# Side-chain swaps in a nanobody against a bacterial Crp/Fnr family transcriptional regulator

Target, a Crp/Fnr family transcriptional regulator: MIICEHLLLSQGAKLCSYDPEEYIFNEGTVAKNYFQIRCGTVKLNNYLEDGKEFIHGFPYEGHCIGESYVFTENKYAVNAVALTNCEIIVLDKNKFLQILLKEPELFLKVNKYTADRLHFRYIISGFLSISDPLVKIEKLFSYLRKYFGGQSKHSFLIPYTRQQIAALTGLRVETVIRVVKKMEIQGVVKIDNAKVYF

Starting nanobody, numbered sequentially: QVQLQESGGGLVQAGGSLRLSCAASGTIFRNQALGWYRQAPGKEREFVAAIRPSGKTEYADSVKGRFTISRDNAKNTVYLQMNSLKPEDTAVYYCAVPNRADEENGDPDYWGQGTQVTVSS

Backbone model:
């Protein structure tokens, strides 16, 4: 947990349940609250003009979402959507800012999380111009394995479906399916019951 | 980009019934909790009821047992059935996307234009 749940609740936060596919906040709206995920997984997305989904990330338990918009006057540039059943700690943004002013170490923790997300955006942005889908997906998988603490090779479960990988990389799902199969043939990944191990 | 449109308000005698409607864009209807707030002259807006896309409902204590919120997926519409109306139910009723941090007193994320309900004694 970035911020202790008990502290948030003591300052008037509420624990809110969201069903899968329910929106937590919408692109183009004003930030009014701090959101911290107690359990479940969220996706951060947009829909392009042709209706294609683009995904920016999948924050999960202990992460916050949309926190950078509490610090600026910008409207949300993305949607936050429950991917699973979620319980989310929701606190009025002014009360959240008061916590950070009183406890500067918590501001450093929130800022570290935001900075790590910015780093991820730079990594992904660097991939997006790559023409070769195999190179793009392999770089994504290498980053994910490093980020999640690097387990023995071929034992890291890629925690995303082919559709989600497509949305993260800007590729068509057919292309992702083909590339992942090619990676299996080359011995780069192992596939067991549709799950991809890198 | 959000569109919420209320209808169904009017004048009704105490003890009577009225049904309010809120038409929402398909995206909002499918993906957001929708609800009703009301504001009487000179008073703060207050939460009335909400319904989630799953069908789960919440009600303010002052309206439990008298008001029912429901949804019609074919019409992308949420309804508030108000029974056993009292003069103190007189207010402008707003369709809204509730603020999950404080449904009772917080600012909703989106508002409609409102529809007047007047209950005569």
């Amino acid at each position: 947990m970035i911020i202790c749940e008990h502290l948030l609740l003591s300052q008037g936060a509420k624990l809110c349940s969201y069903d899968p596919e329910e929106y937590i906040f919408n692109e183009g709206t004003v930030a009014k609250n701090y959101f911290q995920i107690r359990c479940g997984t969220v996706k951060l997305n947009n829909y392009l003009e042709d209706g294609k989904e683009f995904i920016h990330g999948f924050p999960y338990e202990g992460h916050c979402i949309g926190e950078s918009y509490v610090f600026t006057e910008n409207k949300y540039a993305v949607n936050a959507v429950a991917l699973t059943n979620c319980e989310i700690i929701v606190l009025d943004k002014n009360k959240f800012l008061q916590i950070l002013l009183k406890e500067p170490e918590l501001f450093l923790k929130v800022n570290k999380y935001t900075a790590d997300r910015l780093h991820f955006r730079y990594i992904i942005s660097g991939f997006l111009s790559i023409s070769d889908p195999l190179v793009k997906i392999e770089k994504l998988f290498s980053y994910l394995r490093k980020y999640f603490g690097g387990q023995s090779k071929h034992s890291f479960l890629i925690p995303y479906t082919r559709q989600q990988i497509a949305a993260l990389t800007g590729l068509r799902v057919e292309t992702v399916i083909r590339v992942v199969k090619k990676m299996e043939i080359q011995g780069v990944v192992k596939i067991d019951n549709a799950k991809v191990y890198f | 980009q959000v569109q919420l449109q209320e209808s169904g308000g009017g004048l009704v005698q105490a003890g009577g019934s009225l049904r309010l409607s809120c038409a929402a864009s398909g995206t909002i209807f499918r993906n957001q909790a929708l609800g009703w707030y009301r504001q009487a002259p000179g008073k703060e807006r207050e939460f009335v009821a909400a319904i989630r896309p799953s069908g789960k409902t919440e009600y303010a204590d002052s309206v439990k047992g008298r008001f029912t919120i429901s949804r019609d997926n074919a019409k992308n519409t949420v309804y508030l059935q108000m029974n056993s109306l009292k003069p103190e139910d007189t207010a402008v009723y707003y369709c809204a996307v509730p603020n999950r941090a404080d449904e009772e007193n917080g600012d909703p994320d989106y508002w409609g234009q409102g529809t007047q309900v007047t209950v005569s004694s």

All structures and effects described here were computed, and none was confirmed by experiment.

## p.Arg100Phe

The first mutant replaced the binder's Arg100, in CDR3, with an aromatic residue. The starting design, which served as the reference, could not be placed reliably on the target, so its residues had no assignable partners. With p.Arg100Phe, the models suggested, the binder may well bind less avidly. Its placement was also uncertain, and the swap was dropped.

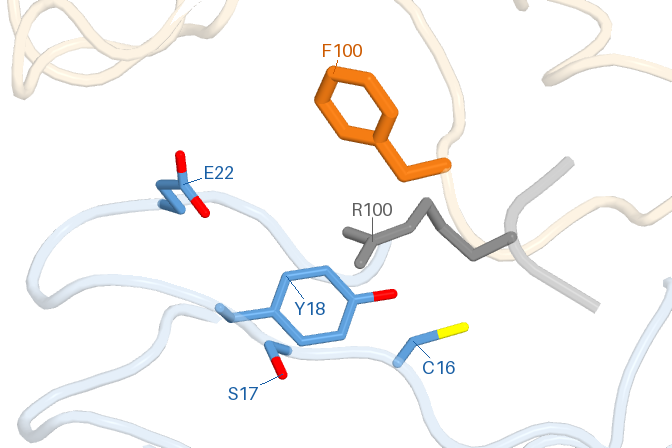
The p.Arg100Phe swap with target Cys16, Ser17, Tyr18 and Glu22, showing the old side chain in gray, the new in orange and target residues in blue. Each close-up shows one of several predicted models, with close polar atoms joined by dashes; the description keeps to bonds found in a majority of the models.

## p.Arg100Ser

The same arginine became a small, polar serine. Predicted binding strength seemed lower than for the reference. No dependable pose emerged to explain why.

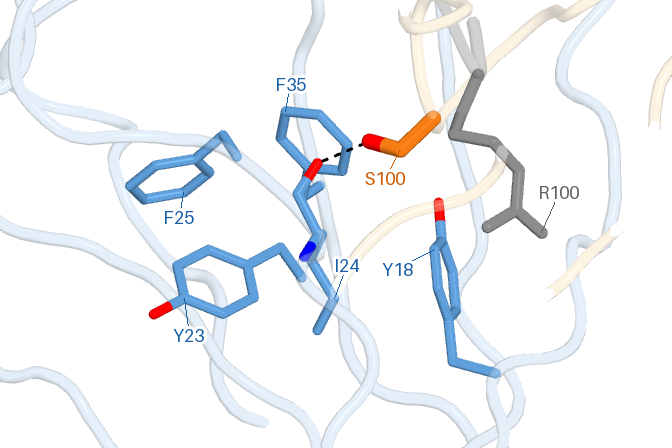
The p.Arg100Ser swap with target Tyr18, Tyr23 and Phe25, the old binder laid onto the new pose.

## p.Arg52Gly + p.Lys56Ser

Two long, basic CDR2 residues, neither with known partners, were cut back together. For this pair, predicted binding was lower. The pose remained unresolved, and neither swap could be blamed individually.

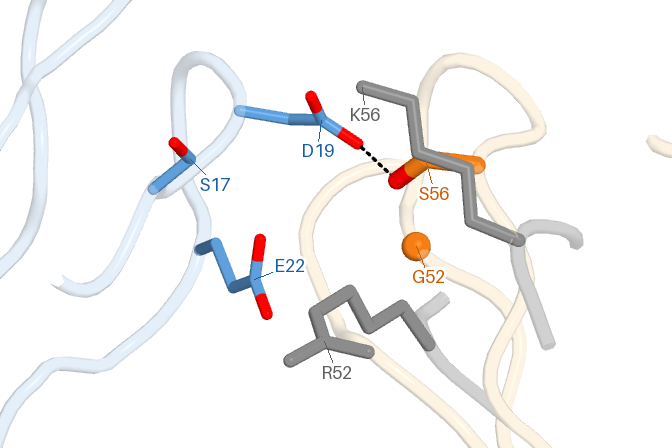
The p.Arg52Gly + p.Lys56Ser swaps with target Ser17, Asp19 and Glu22.

## p.Asn31Leu + p.Pro53Ile

Branched hydrophobic residues replaced Asn31 in CDR1 and Pro53 in CDR2. With both swaps, the modelled binder may well hold the target less avidly. There were no trustworthy contacts to interpret, before or after.

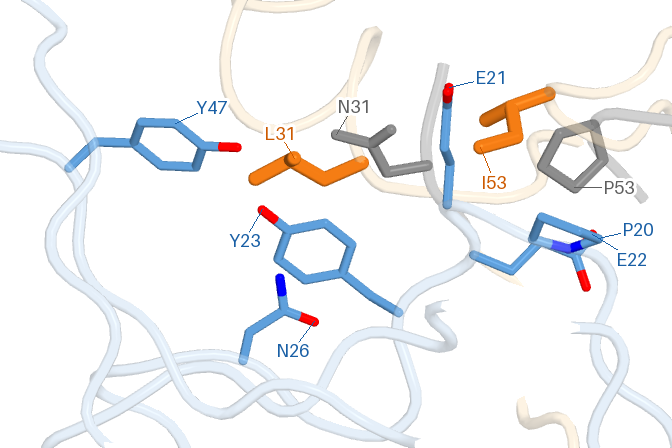
The p.Asn31Leu + p.Pro53Ile swaps with target Glu21, Glu22 and Tyr23.

## p.Ser54Tyr

Ser54 in CDR2 kept a hydroxyl but acquired a bulky ring. Computed binding strength seemed lower than for the reference. The binder again lacked a settled position, leaving the cause open.

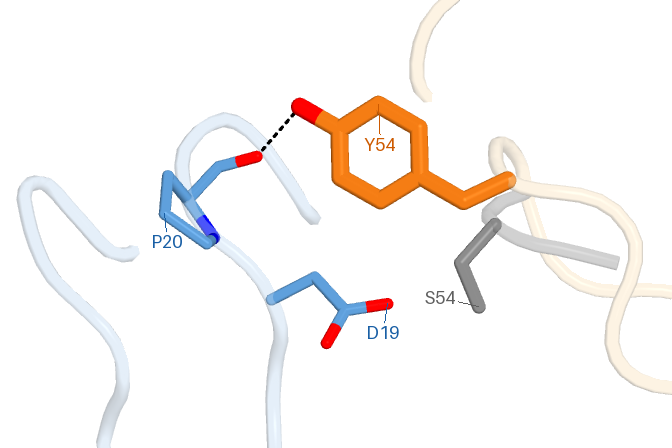
The p.Ser54Tyr swap with target Asp19 and Pro20.

## p.Arg100Met

Methionine preserved much of the reach and flexibility of Arg100 without its charge. For p.Arg100Met, predicted binding was lower. No reliable pose was found, but three different neutral replacements had now lost ground, suggesting that the charged guanidinium group mattered.

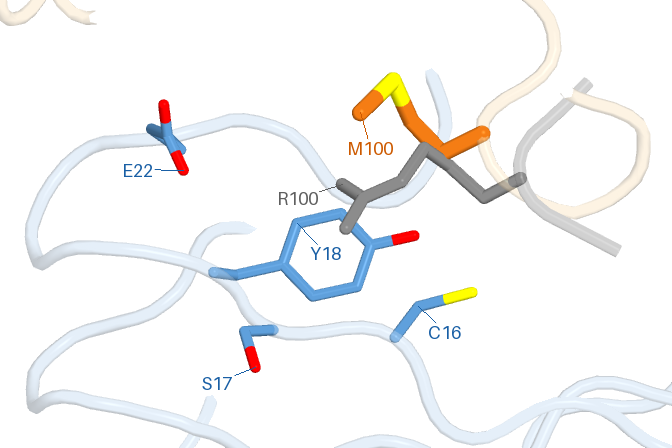
The p.Arg100Met swap with target Cys16, Ser17, Tyr18 and Glu22.

## p.Asp107Ser + p.Tyr110Glu

This mutant removed one CDR3 carboxylate and put another in place of an aromatic ring. With these swaps, the binder was expected to bind less avidly. Its uncertain placement offered no explanation, and the starting design remained the reference.

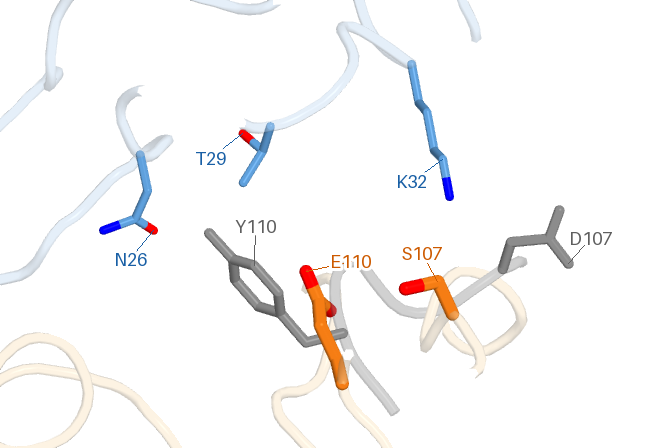
The p.Asp107Ser + p.Tyr110Glu swaps with target Asn26, Thr29 and Lys32.

## p.Asn31Gly

Asn31 in CDR1, which had no established partner, lost its side chain entirely. Predicted binding strength seemed higher than for the reference, and the swap was kept.

The binder now took up a credible pose, with Gly31 forming a main-chain-to-main-chain hydrogen bond to Tyr23 in a target loop. Glycine's small size and conformational freedom may have eased this close approach.

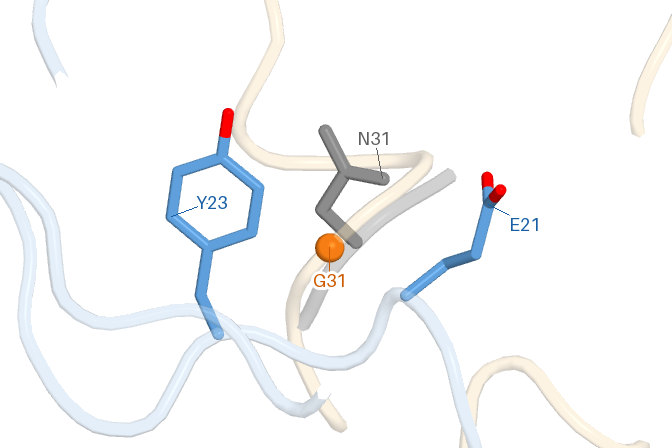
The p.Asn31Gly swap with target Glu21 and Tyr23.

## p.Arg52Ile

In the new reference, the binder's Arg52 formed a salt bridge with target Glu22 and a hydrogen bond to the backbone of target Ser17. For p.Arg52Ile, predicted binding was much lower.

The defined pose vanished. Isoleucine can supply neither interaction, so Arg52 probably served as an anchor, a reading consistent with the earlier mutant containing Gly52. Arginine was retained.

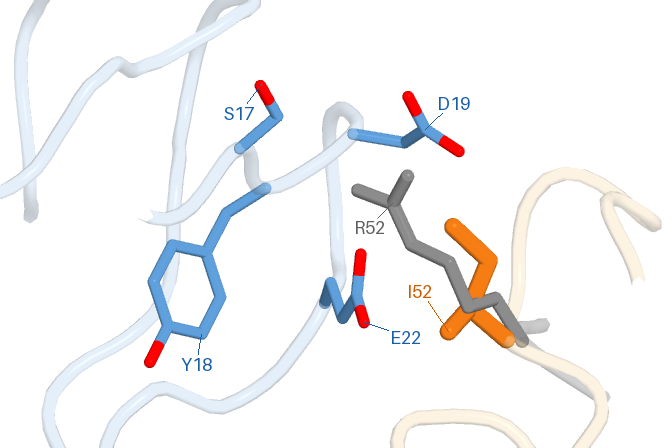
The p.Arg52Ile swap with target Ser17, Asp19 and Glu22, the mutant laid onto the earlier design's pose.

## p.Ala101Tyr

The binder's Ala101, in CDR3, rested against Val90 on a target strand. With p.Ala101Tyr, the modelled binder may well bind more avidly, and this mutant became the reference.

Tyr101 hydrogen-bonded to the backbone of target Gly12, lay against target Lys14 and bonded to that lysine through its own main chain. Elsewhere, binder Ile28, Gln32 and Lys56 gained contacts with target Thr29, Tyr23 and Asp19 respectively, while binder Tyr110 lost its packing on Thr29. A side chain reaching farther than alanine's may have helped, although the wider rearrangement could also have contributed.

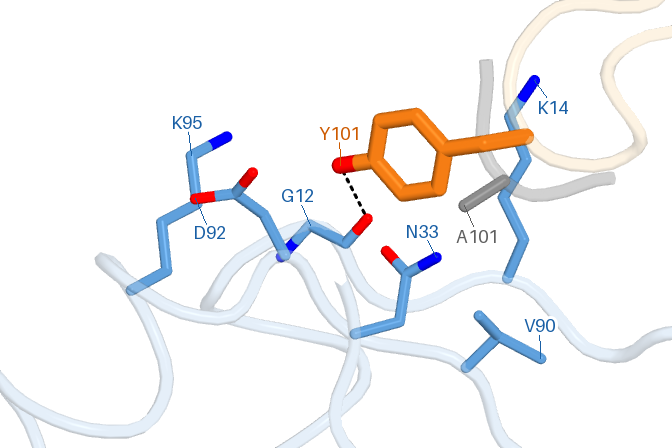
The p.Ala101Tyr swap with target Gly12, Lys14 and Val90.

## p.Glu103Tyr

Glu103 in CDR3 had no persistent contact with the target. Computed binding strength for the tyrosine variant seemed higher than for the reference, and the swap was carried forward.

Tyr103 found no lasting partner either. Binder Tyr101 gained packing on target Cys16 but lost its main-chain bond to Lys14, and binder Asp109 lost a salt bridge with target Lys32. These contacts did not explain the gain; an indirect effect on loop shape or overall charge was possible.

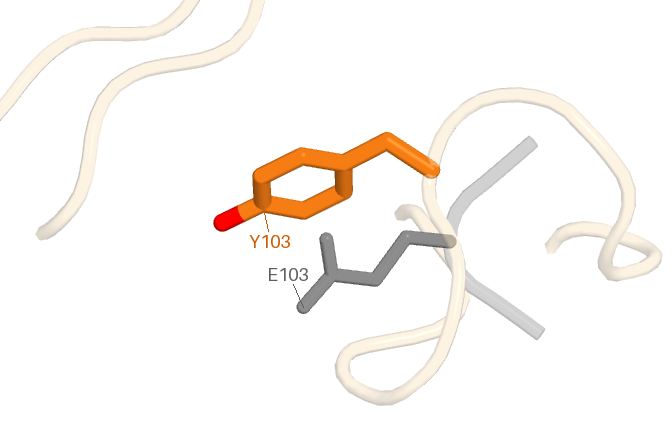
The p.Glu103Tyr swap, with no target residue near enough to be drawn.

## p.Arg100Ile

The binder's Arg100 now had visible partners on the target: it hydrogen-bonded to the Ser17 backbone, leaned on Tyr18 and paired with Glu22. For p.Arg100Ile, predicted binding was lower, and the reference stood.

Ile100 only grazed Tyr18. Binder Gln32 and Asp109 gained contacts, but CDR1 residues Thr27, Ile28 and Arg30 lost theirs with target Asn26, Thr29 and Tyr23 respectively. Like phenylalanine, serine and methionine, isoleucine cannot form a salt bridge, which plausibly accounted for all four results at this position.

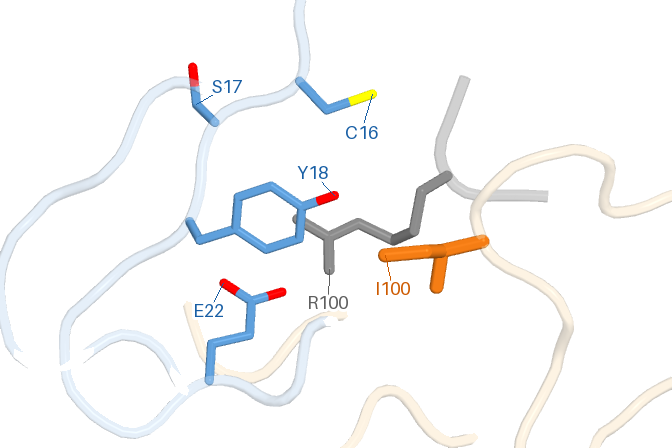
The p.Arg100Ile swap with target Ser17, Tyr18 and Glu22.

## p.Tyr110Asn

Tyr110, at the end of CDR3, merely brushed target Thr29. With p.Tyr110Asn, the models indicated, the binder may well bind less avidly, so tyrosine stayed.

Asn110 made no consistent contact. Binder Asp109 regained its salt bridge with target Lys32, but the same three CDR1 contacts disappeared. The ring may have supported the arrangement of the binder's loops more than its slight contact suggested.

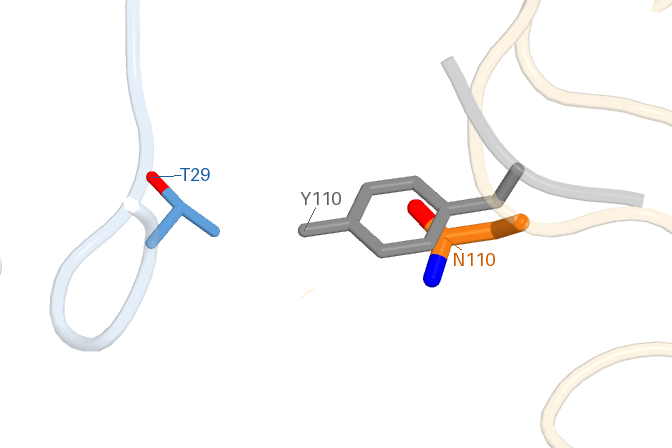
The p.Tyr110Asn swap with target Thr29.

## p.Tyr101Asn

The binder's Tyr101 lay across target Lys14, Cys16 and Val90. Predicted binding strength for the asparagine variant seemed about level with the reference, which was left unchanged.

Asn101 kept only the packing on Lys14. The ring and its additional contacts were apparently dispensable. Reaching Lys14, which both residues did and alanine had not, may have mattered more.

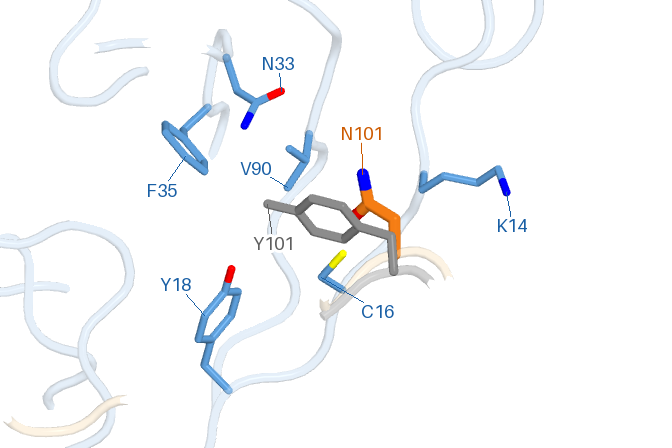
The p.Tyr101Asn swap with target Lys14, Cys16 and Val90.

## p.Gly31Asp + p.Tyr101Arg

Charges were introduced at binder Gly31, which bonded to the backbone of target Tyr23, and at binder Tyr101, which touched target Lys14, Cys16 and Val90. For this pair, predicted binding was much lower, and neither swap was kept.

Asp31 preserved the backbone bond and packed on Tyr23, but brought its carboxylate close to target Glu21. Arg101 looked well accommodated on the target, with a salt bridge to Asp92, a hydrogen bond to Asn33 and packing that included Lys14, Val90 and Leu91. CDR3 gained further contacts with target Lys32 and Asn33, while binder Thr27, Ile28 and Arg30 again lost theirs. Repulsion between Asp31 and Glu21 was a plausible cause, although neither swap was tested alone.

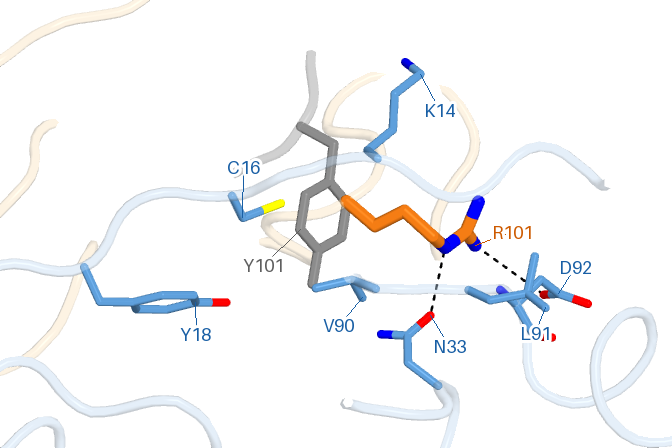
The p.Tyr101Arg swap with target Lys14, Asn33, Val90 and Asp92.

## p.Gln32Asn + p.Ser54Arg

The binder's Gln32, in CDR1, hydrogen-bonded to target Asn26 and the backbone of target Tyr23. Its Ser54, in CDR2, touched and hydrogen-bonded to target Asp19. With both swaps, the modelled binder may well bind more avidly, and the pair was adopted.

The shorter Asn32 kept only the Asn26 bond, and Arg54 lay against Asp19 without a hydrogen bond or salt bridge. Binder Asn99 gained a bond to target Asn33, and Tyr101 recovered its bonds to target Gly12 and Lys14, while binder Thr27, Ile28 and Arg30 each lost a contact. Added positive charge near an acidic loop, or better seating of CDR3, could have helped, but the two swaps' contributions could not be separated.

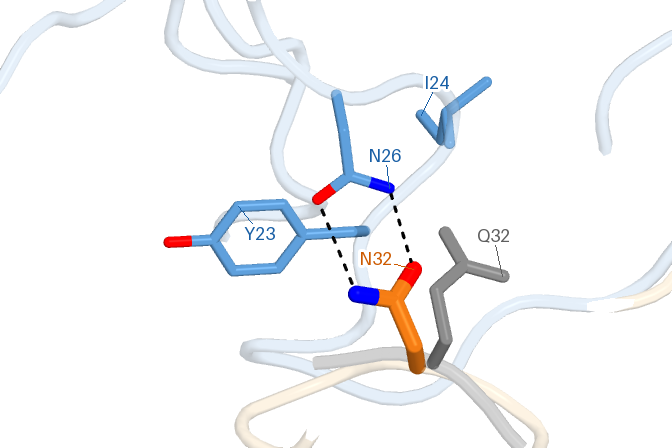
The p.Gln32Asn swap with target Tyr23, Ile24 and Asn26.

## The resulting design

The best design combined p.Asn31Gly + p.Gln32Asn + p.Ser54Arg + p.Ala101Tyr + p.Glu103Tyr. Its predicted binding was far better than that of the starting nanobody, and its interface was modelled with moderate confidence.

Final sequence: QVQLQESGGGLVQAGGSLRLSCAASGTIFRGNALGWYRQAPGKEREFVAAIRPRGKTEYADSVKGRFTISRDNAKNTVYLQMNSLKPEDTAVYYCAVPNRYDYENGDPDYWGQGTQVTVSS

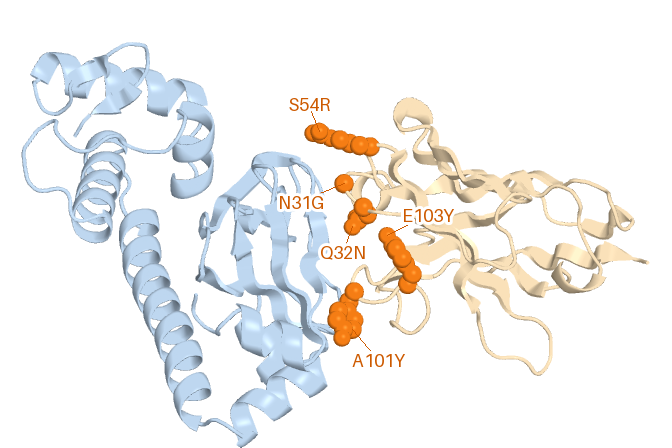
The final complex, with the target in pale blue, the binder in pale orange and side chains differing from the start as orange spheres.

## What the predictions favored against this target

The predictions favored arginine at binder positions 52 and 100. Both paired with target Glu22 and bonded to the Ser17 backbone, and Arg52 also paired with Asp19. Every mutant that removed either arginine fared worse.

In CDR1, glycine was preferred at position 31, against the backbone of target Tyr23, flanked by Arg30 and Asn32, which hydrogen-bonded to target Tyr23 and Asn26 respectively. Asn32 and Arg54 were supported only as a pair.

In CDR3, position 101 accepted tyrosine or asparagine beside target Lys14, and tyrosine was preferred to glutamate at 103 for reasons that remained unclear. Binder Asp107 and Asp109 formed salt bridges with target Lys32, and Tyr110 rested on target Thr29.

The predictions argued against neutral replacements for the two anchoring arginines, against losing the ring at binder position 110 and, more tentatively, against an acidic side chain at position 31, next to target Glu21.